# Reshaping a minibinder, side chain by side chain

The target was a His/Gly/Thr/Pro-type tRNA ligase C-terminal domain-containing protein from Paenibacillus.

Target sequence: MESIMEMLRERELSLPVAQAAVVPIGEEGKSGALKAAAALRRAGIRTSLETGSRRLKKTLAAASAKGIRYVVLVGSDEAASGVVRLKDMRESKESLLSMQEAAAMIQDQPY

Starting binder: HRRRRIKRMLMRMSDRIFNREYQALLSAISEGYKTFLKMAGKSKKLRKEGKKEFKGDKKDLRKRMKKERKQFKKEVLAKFRKA

Backbone model:
């Protein structure tokens, strides 16, 4: 009984917090950002979609303050090449990845 | 009958947890769609894309939460039977 109650408690405390924030860069990135957010959500990754109307530094700072580990950037170059720019806010690393690669990386180290 | 009551309680607790999670995730998707509409403005192309993706996101969430809820309840029941 005690282990069952712990299992229930742990699931309840696992409240949804966004694991990734998707940020469009410029007008050309908006469609790609929408699609990237949908792809991440289909992979089971809790994902927020940002407007891209703020300066990028402020958007990154807001994501970090909310505890969001990953930021996915989509501009015209990324949309044209079928990739995204994945920024790991914990490791301070940036990678140019396909959506499949980005999803796999996030799934491997989700927090 | 005591065990049956406990079993029903555990299933109700599991359902309550998953209902809360589903509503929170659905709210997040809805907020994302509202954000996208602000970005899309009067663009017919972007609004059409957003509407399609939003519908898909809701459908996929429903399927995933149903699967996860079913699996979690199976695990709770398995532990209950061993106790």
């Amino acid at each position: 009984m005690e282990s069952i109650m712990e299992m229930l408690r742990e699931r309840e405390l696992s409240l949804p917090v966004a694991q990734a924030a998707v940020v469009p860069i410029g007008e050309e990135g908006k469609s790609g950002a929408l699609k990237a957010a949908a792809a991440l959500r289909r992979a089971g990754i809790r994902t927020s979609l940002e407007t891209g109307s703020r300066r990028l530094k402020k958007t990154l700072a807001a994501a970090s303050a909310k505890g969001i580990r990953y930021v996915v950037l989509v501009g015209s170059d990324e949309a044209a090449s079928g990739v995204v720019r994945l920024k790991d806010m914990r490791e301070s690393k940036e990678s140019l990845l396909s959506m499949q690669e980005a999803a796999a990386m996030i799934q491997d180290q989700p927090y | 009958h005591r065990r049956r009551r406990i079993k029903r309680m555990l299933m109700r607790m599991s359902d309550r947890i998953f209902n809360r999670e589903y509503q929170a995730l659905l709210s997040a998707i809805s907020e994302g769609y509202k954000t996208f509409l602000k970005m899309a403005g009067k663009s017919k192309k972007l609004r059409k894309e957003g509407k399609k993706e939003f519908k898909g996101d809701k459908k996929d969430l429903r399927k995933r939460m149903k699967k996860e809820r079913k699996q979690f309840k199976k695990e709770v029941l398995a532990k209950f039977r061993k106790a």

Every structure and every effect on binding here came from a computer prediction, and none was measured.

## E68L and F80S

We began on the binder's second helix, with E68L and F80S. E68 had formed a salt bridge with target R11, and F80 had rested against target M1 and I4.

A note on this pair: predicted binding went down. The model could not place the binder reliably, so the new contacts were unknown. Losing either the charge pair or the aromatic packing could have hurt. The starting binder remained the parent sequence, our best design so far.

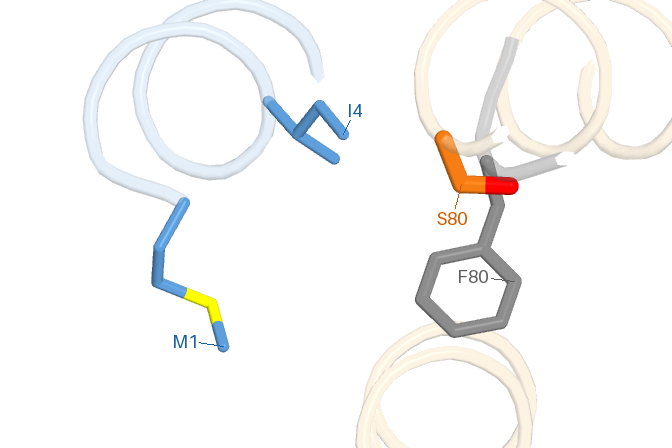
Binder replacement F80S beside target M1 and I4, with the old side chain gray, the new one orange and target residues blue. Only one of the repeated predictions is pictured each time, with dashes for its possible hydrogen bonds; some don't hold up in repeat predictions, and the text doesn't count them.

## I17K and L46F

Next came I17K and L46F. Binder I17 had nestled among target L8, R11 and E12, while binder L46 lay against target K30 and S31.

Our model estimated that these replacements greatly diminished binding. Again it found no trustworthy arrangement of the complex. Lysine may have been repelled by target R11, or phenylalanine may have been too bulky. Both were dropped.

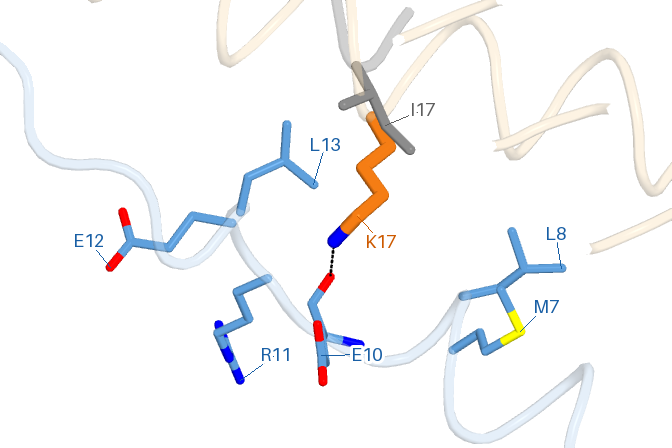
I17K amid target residues including L8, R11 and E12.

## A28E

A28E changed an alanine on the binder's first helix that had made no consistent contact with the target.

In terms of predicted binding, it was an improvement over the parent sequence. The glutamate formed a salt bridge with target R46, apparently supplying the reach and charge that alanine lacked. A28E was carried forward.

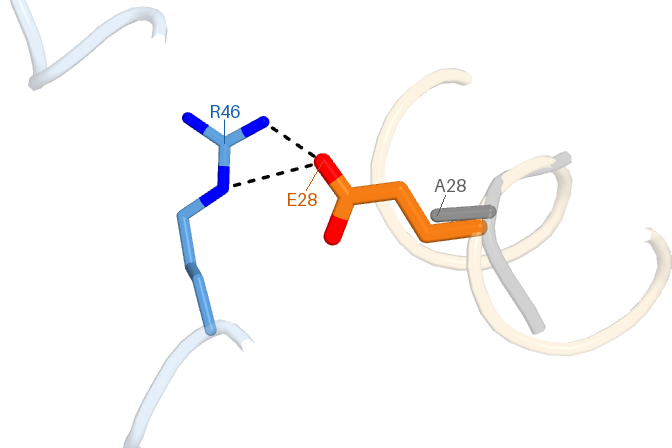
A28E beside target R46.

## G32E

One turn farther along, G32E replaced a binder glycine that had only grazed target L49.

If the binder took on G32E, its engagement with the target was expected to be impaired. E32 made a salt bridge with target R41, but binder I29 lost contact with that arginine, and binder F36 with target L49. The long side chain probably cost more in packing than it earned in charge, and it was not kept.

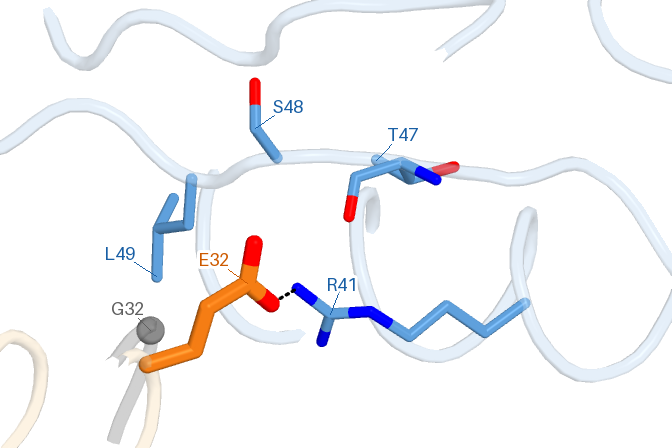
G32E with target R41, T47, S48 and L49.

## G32S and M39I

This step paired G32S, at that same glycine, with M39I. Binder M39 had touched target P24, K30 and T51, with a backbone hydrogen bond to K30.

After these replacements, the binder was predicted to bind tighter. S32 hydrogen-bonded to target R41, I39 kept the methionine's contacts and added target L49, and binder E28 settled against target R46. Serine may have been small enough to engage the arginine without crowding, though either replacement could have contributed. Both joined the parent sequence.

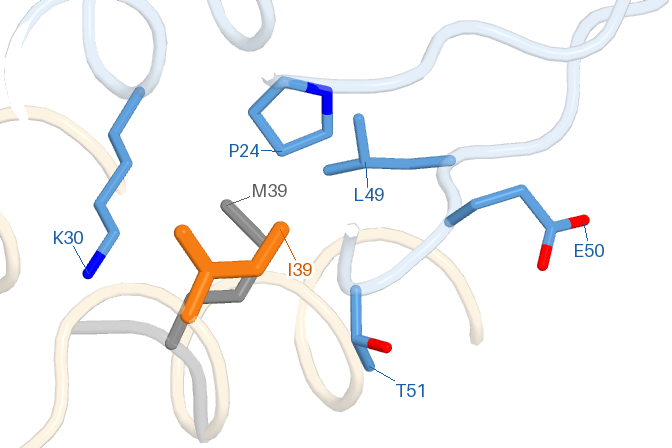
M39I with target P24, K30, L49, E50 and T51.

## D57S and A83Q

Then came D57S and A83Q. On the binder's second helix, D57 had touched target A38 and formed a salt bridge with target R41. A83, at the binder's tail, had just brushed target M1.

What this pair produced, in the model, was tighter binding. S57 only skimmed target A38 and R42, while Q83 hydrogen-bonded to target S3 and the backbone of M1. Binder E53 also gained contact with target A38. Extra room around the serine or a better anchored tail might have outweighed the lost salt bridge. Both were carried forward.

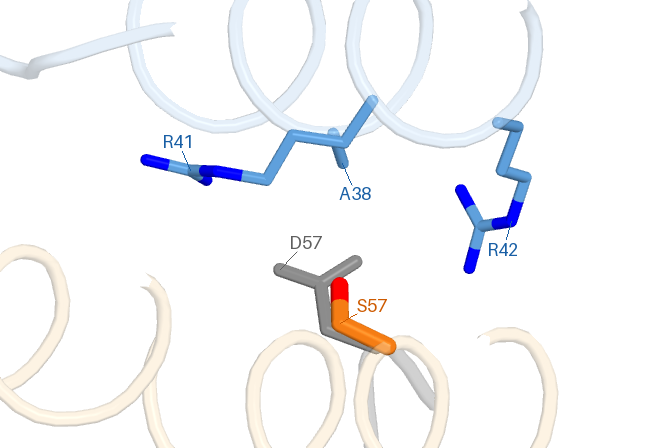
D57S with target A38, R41 and R42.

## I29V and D60S

I29V and D60S trimmed two binder side chains. I29 had lightly touched target R41, and D60 had lain against target R42 in a salt bridge.

A note on these replacements: predicted binding stayed about where it was. V29 still grazed target R41, and S60 touched target R42 without the charge pair, while binder E53 lost target A38. That salt bridge therefore seemed dispensable. The parent sequence stayed as it was.

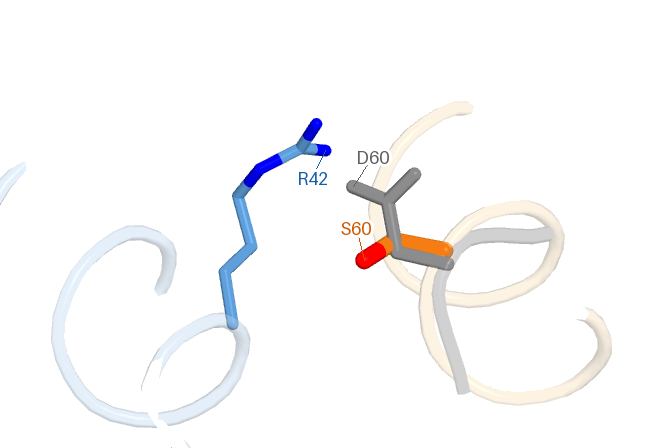
D60S beside target R42.

## I39M and Q83A

I39M and Q83A restored two of the binder's starting residues. I39 had contacted target K30, L49 and T51, and Q83 had hydrogen-bonded to target M1 and S3.

Our model estimated that the pair hardly changed binding. Methionine covered the same patch plus target P24, and alanine gave up the tail's hydrogen bonds. Binder T35 and E49 also shed contacts. This hinted that G32S and D57S had mattered more in their respective pairs, although neither was tested alone. The parent sequence kept I39 and Q83.

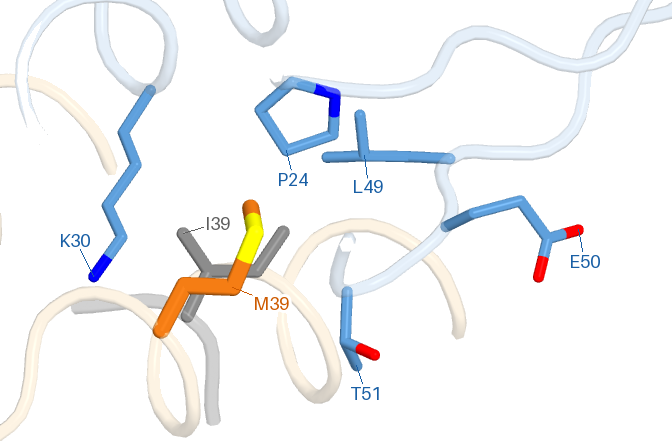
I39M with target P24, K30, L49, E50 and T51.

## V76I

V76I added a carbon to a valine on the binder's second helix that had leaned on target M7.

In terms of computed binding, it was neither a gain nor a loss. Isoleucine reached target I4 and L8 as well as M7, but binder E49 lost target L34 and K35, and binder E53 lost target A38. These shifts may have offset each other, and valine stayed.

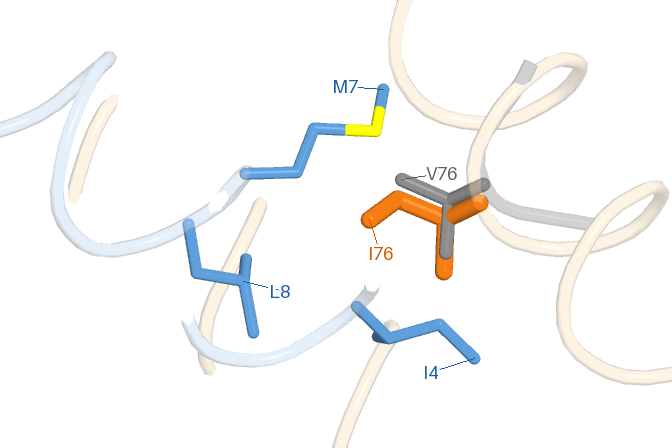
V76I with target I4, M7 and L8.

## F18L and T35S

Back on the binder's first helix came F18L and T35S. F18 had lain along target R11, and T35 against target L49, E50 and T51.

With both in place, engagement with the target was predicted to be impaired. L18 still touched target R11, while S35 traded its packing for a hydrogen bond to the backbone of target L49. Binder I39, E49 and E53 lost contacts too. Either smaller side chain may have left the interface less well filled, and neither was kept.

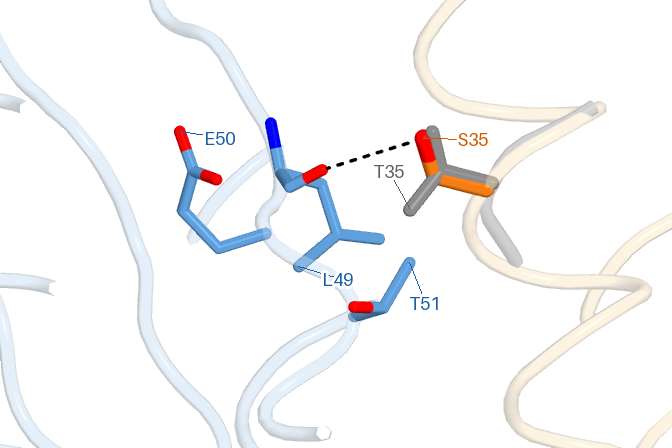
T35S with target L49, E50 and T51.

## G50F

G50F put an aromatic ring on the binder's second helix, where glycine had scarcely reached target L34.

After G50F, the binder was expected to bind much more loosely. The ring did meet target L34, but binder T35 and I39 both lost target L49. It plausibly acted as a wedge where glycine had allowed a close approach. The parent sequence kept its glycine.

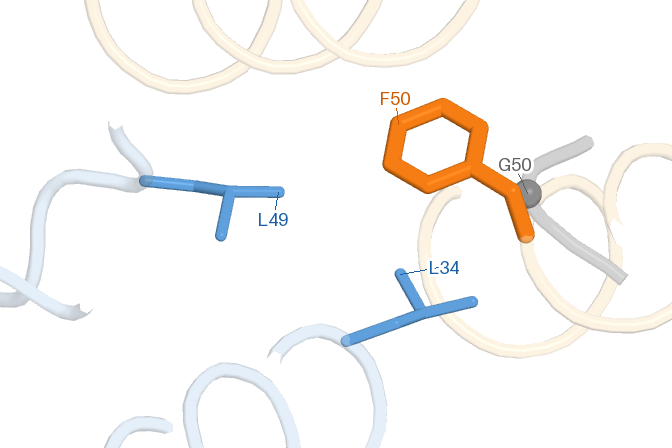
G50F with target L34 and L49.

## L10E

L10E introduced a charge early in the binder's first helix, where leucine had touched target I4.

What L10E produced was essentially unaltered binding in the prediction. Glutamate still met target I4, as binder V76 now did, while some packing around target M7 and R11 disappeared. Perhaps the position was exposed enough for the charge to stay in water. The replacement was not adopted.

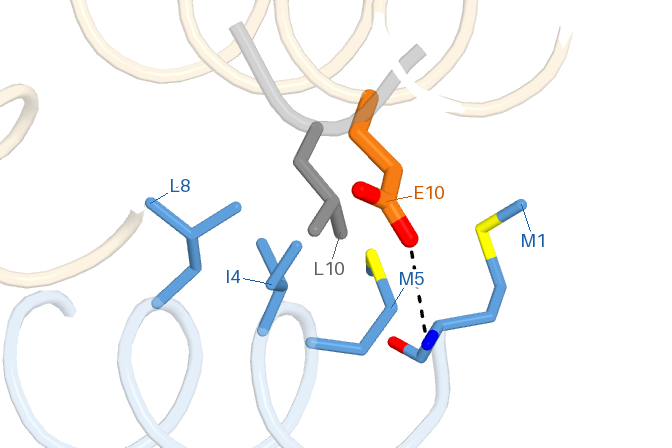
L10E with target M1, I4, M5 and L8.

## E49D and Q83T

E49D and Q83T shortened two polar binder residues. E49 had hydrogen-bonded to target S31, touched target L34 and formed a salt bridge with target K35. Q83 had held target M1 and S3.

A note on this step: modelled binding went down. D49 merely brushed target L34, and T83 target M1 and I4. Binder F54 gained contact with target L34, while binder D60 lost its packing against target R42. Since the tail's hydrogen bonds had seemed expendable earlier, aspartate's shorter reach was the likelier cause. Both were dropped.

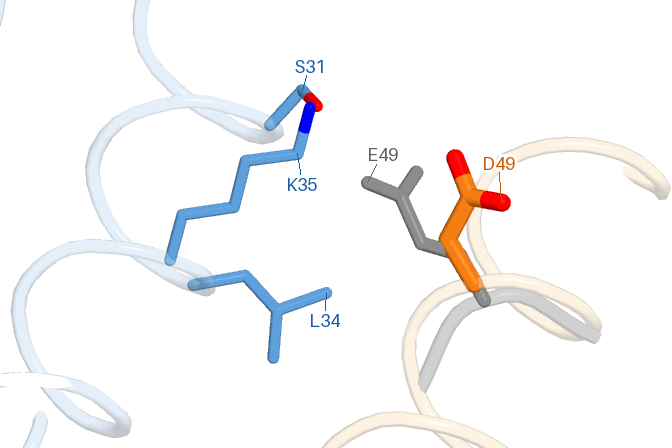
E49D with target S31, L34 and K35.

## F36Y and L46I

The next step combined F36Y and L46I. Binder F36 had sat against target L34 and L49, and binder L46 against target K30 and S31.

Our model estimated that the pair sharply diminished binding. Y36 kept both leucine contacts, but I46 no longer held steadily to the target. A hydroxyl beside greasy leucines could have been costly, as could isoleucine's different branching, and this step could not separate the two. Neither entered the parent sequence.

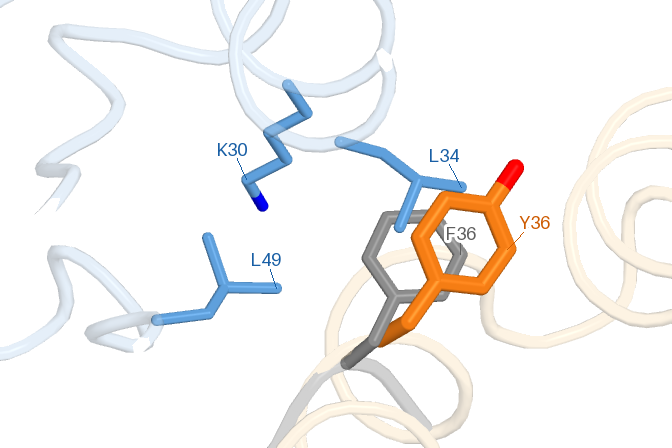
F36Y with target K30, L34 and L49.

## E49Y

E49Y, on its own, replaced the binder glutamate that had engaged target S31, L34 and K35.

In terms of predicted binding, it fell far behind the parent sequence. Tyrosine lay against target K35 with neither the hydrogen bond nor the salt bridge, and binder L46 lost target K30. Together with the aspartate result, this suggested that the site preferred both glutamate's charge and its length. E49 stayed.

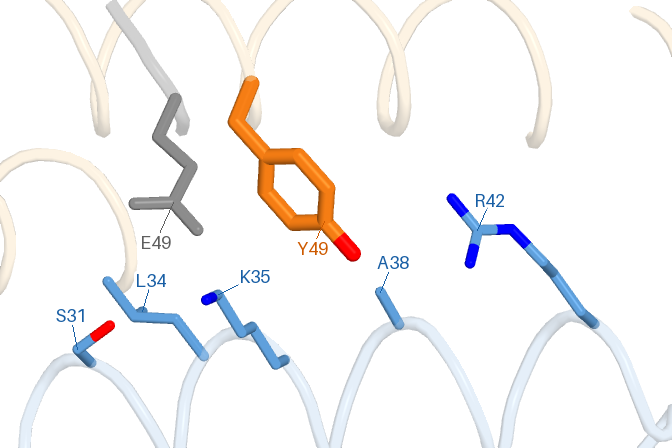
E49Y amid target residues including S31, L34 and K35.

## A24E

A24E changed an alanine one turn before binder E28. That alanine had no lasting contact with the target.

If the binder took on A24E, its engagement was expected to be enhanced. E24 formed a salt bridge with target R46, joining binder E28 there. Arginine's broad charged group can pair with more than one carboxylate, which probably explained the gain. A24E was carried forward.

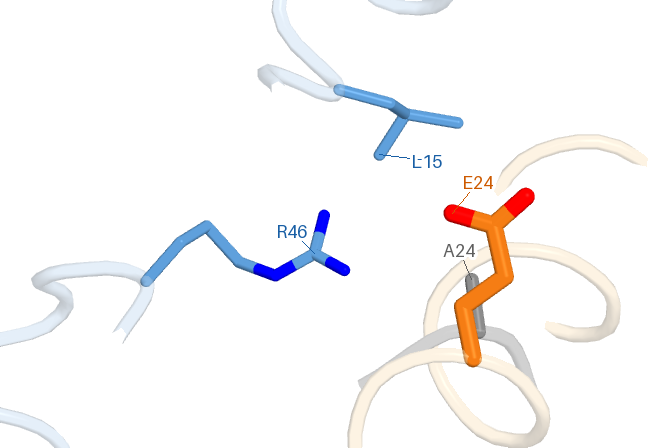
A24E with target L15 and R46.

## S32A and E49R

S32A and E49R changed two hydrogen-bonding binder residues. S32 had partnered target R41, and E49 target S31.

After these replacements, the binder was predicted to bind far more loosely. A32 only grazed target R41 and L49. Binder R49 kept the bond to target S31 but brought its positive charge close to target K35. Binder E24 lost its salt bridge to target R46, and binder E28 its links to target R41 and the T47 backbone. Repulsion and a disrupted polar network may both have contributed. Neither replacement was kept.

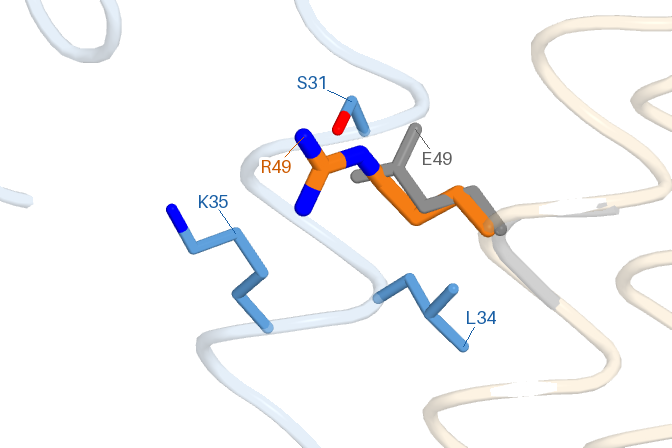
E49R with target S31, L34 and K35.

## The resulting design

The best design carried A24E, A28E, G32S, M39I, D57S and A83Q. It was predicted to bind far better than the starting binder, and the model was confident in its interface.

Final sequence: HRRRRIKRMLMRMSDRIFNREYQELLSEISESYKTFLKIAGKSKKLRKEGKKEFKGSKKDLRKRMKKERKQFKKEVLAKFRKQ

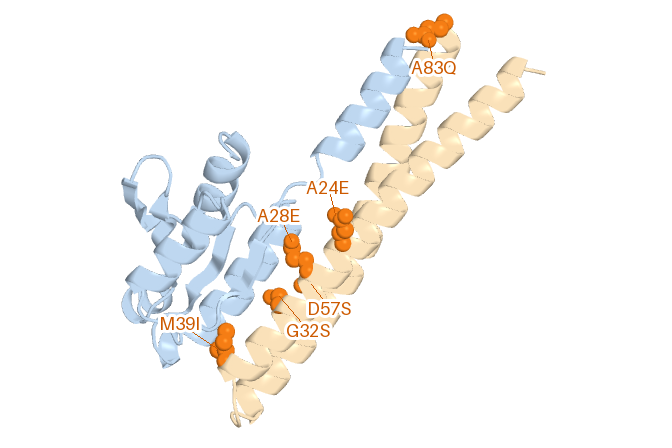
The whole final complex, with the target pale blue, the binder pale orange and side chains that differ from the start as orange spheres.

## What this target wanted

The predictions favored glutamates at binder positions 24 and 28, facing target R46, and a small polar serine at 32, facing target R41. At binder position 49, near target S31 and K35, designs with glutamate outperformed those with a shorter, aromatic or positive side chain. Serine at 57 was favored too, though only as part of a pair.

Around target L34, L49 and K30, the better designs kept binder T35, F36 and L46, with isoleucine or methionine at 39. Along the target's first helix, they kept hydrophobic binder residues I17, F18, F72 and F80, while binder E21 and E68 paired with target R11. Most evidence for these two patches came from paired replacements or contacts alone. Binder positions 10, 29, 60, 76 and 83 appeared more forgiving.

The predictions argued against bulk at binder positions 32 and 50 and, less directly, against positive charge near target R11 or K35. They tended to reward a new contact when it left the surrounding packing intact.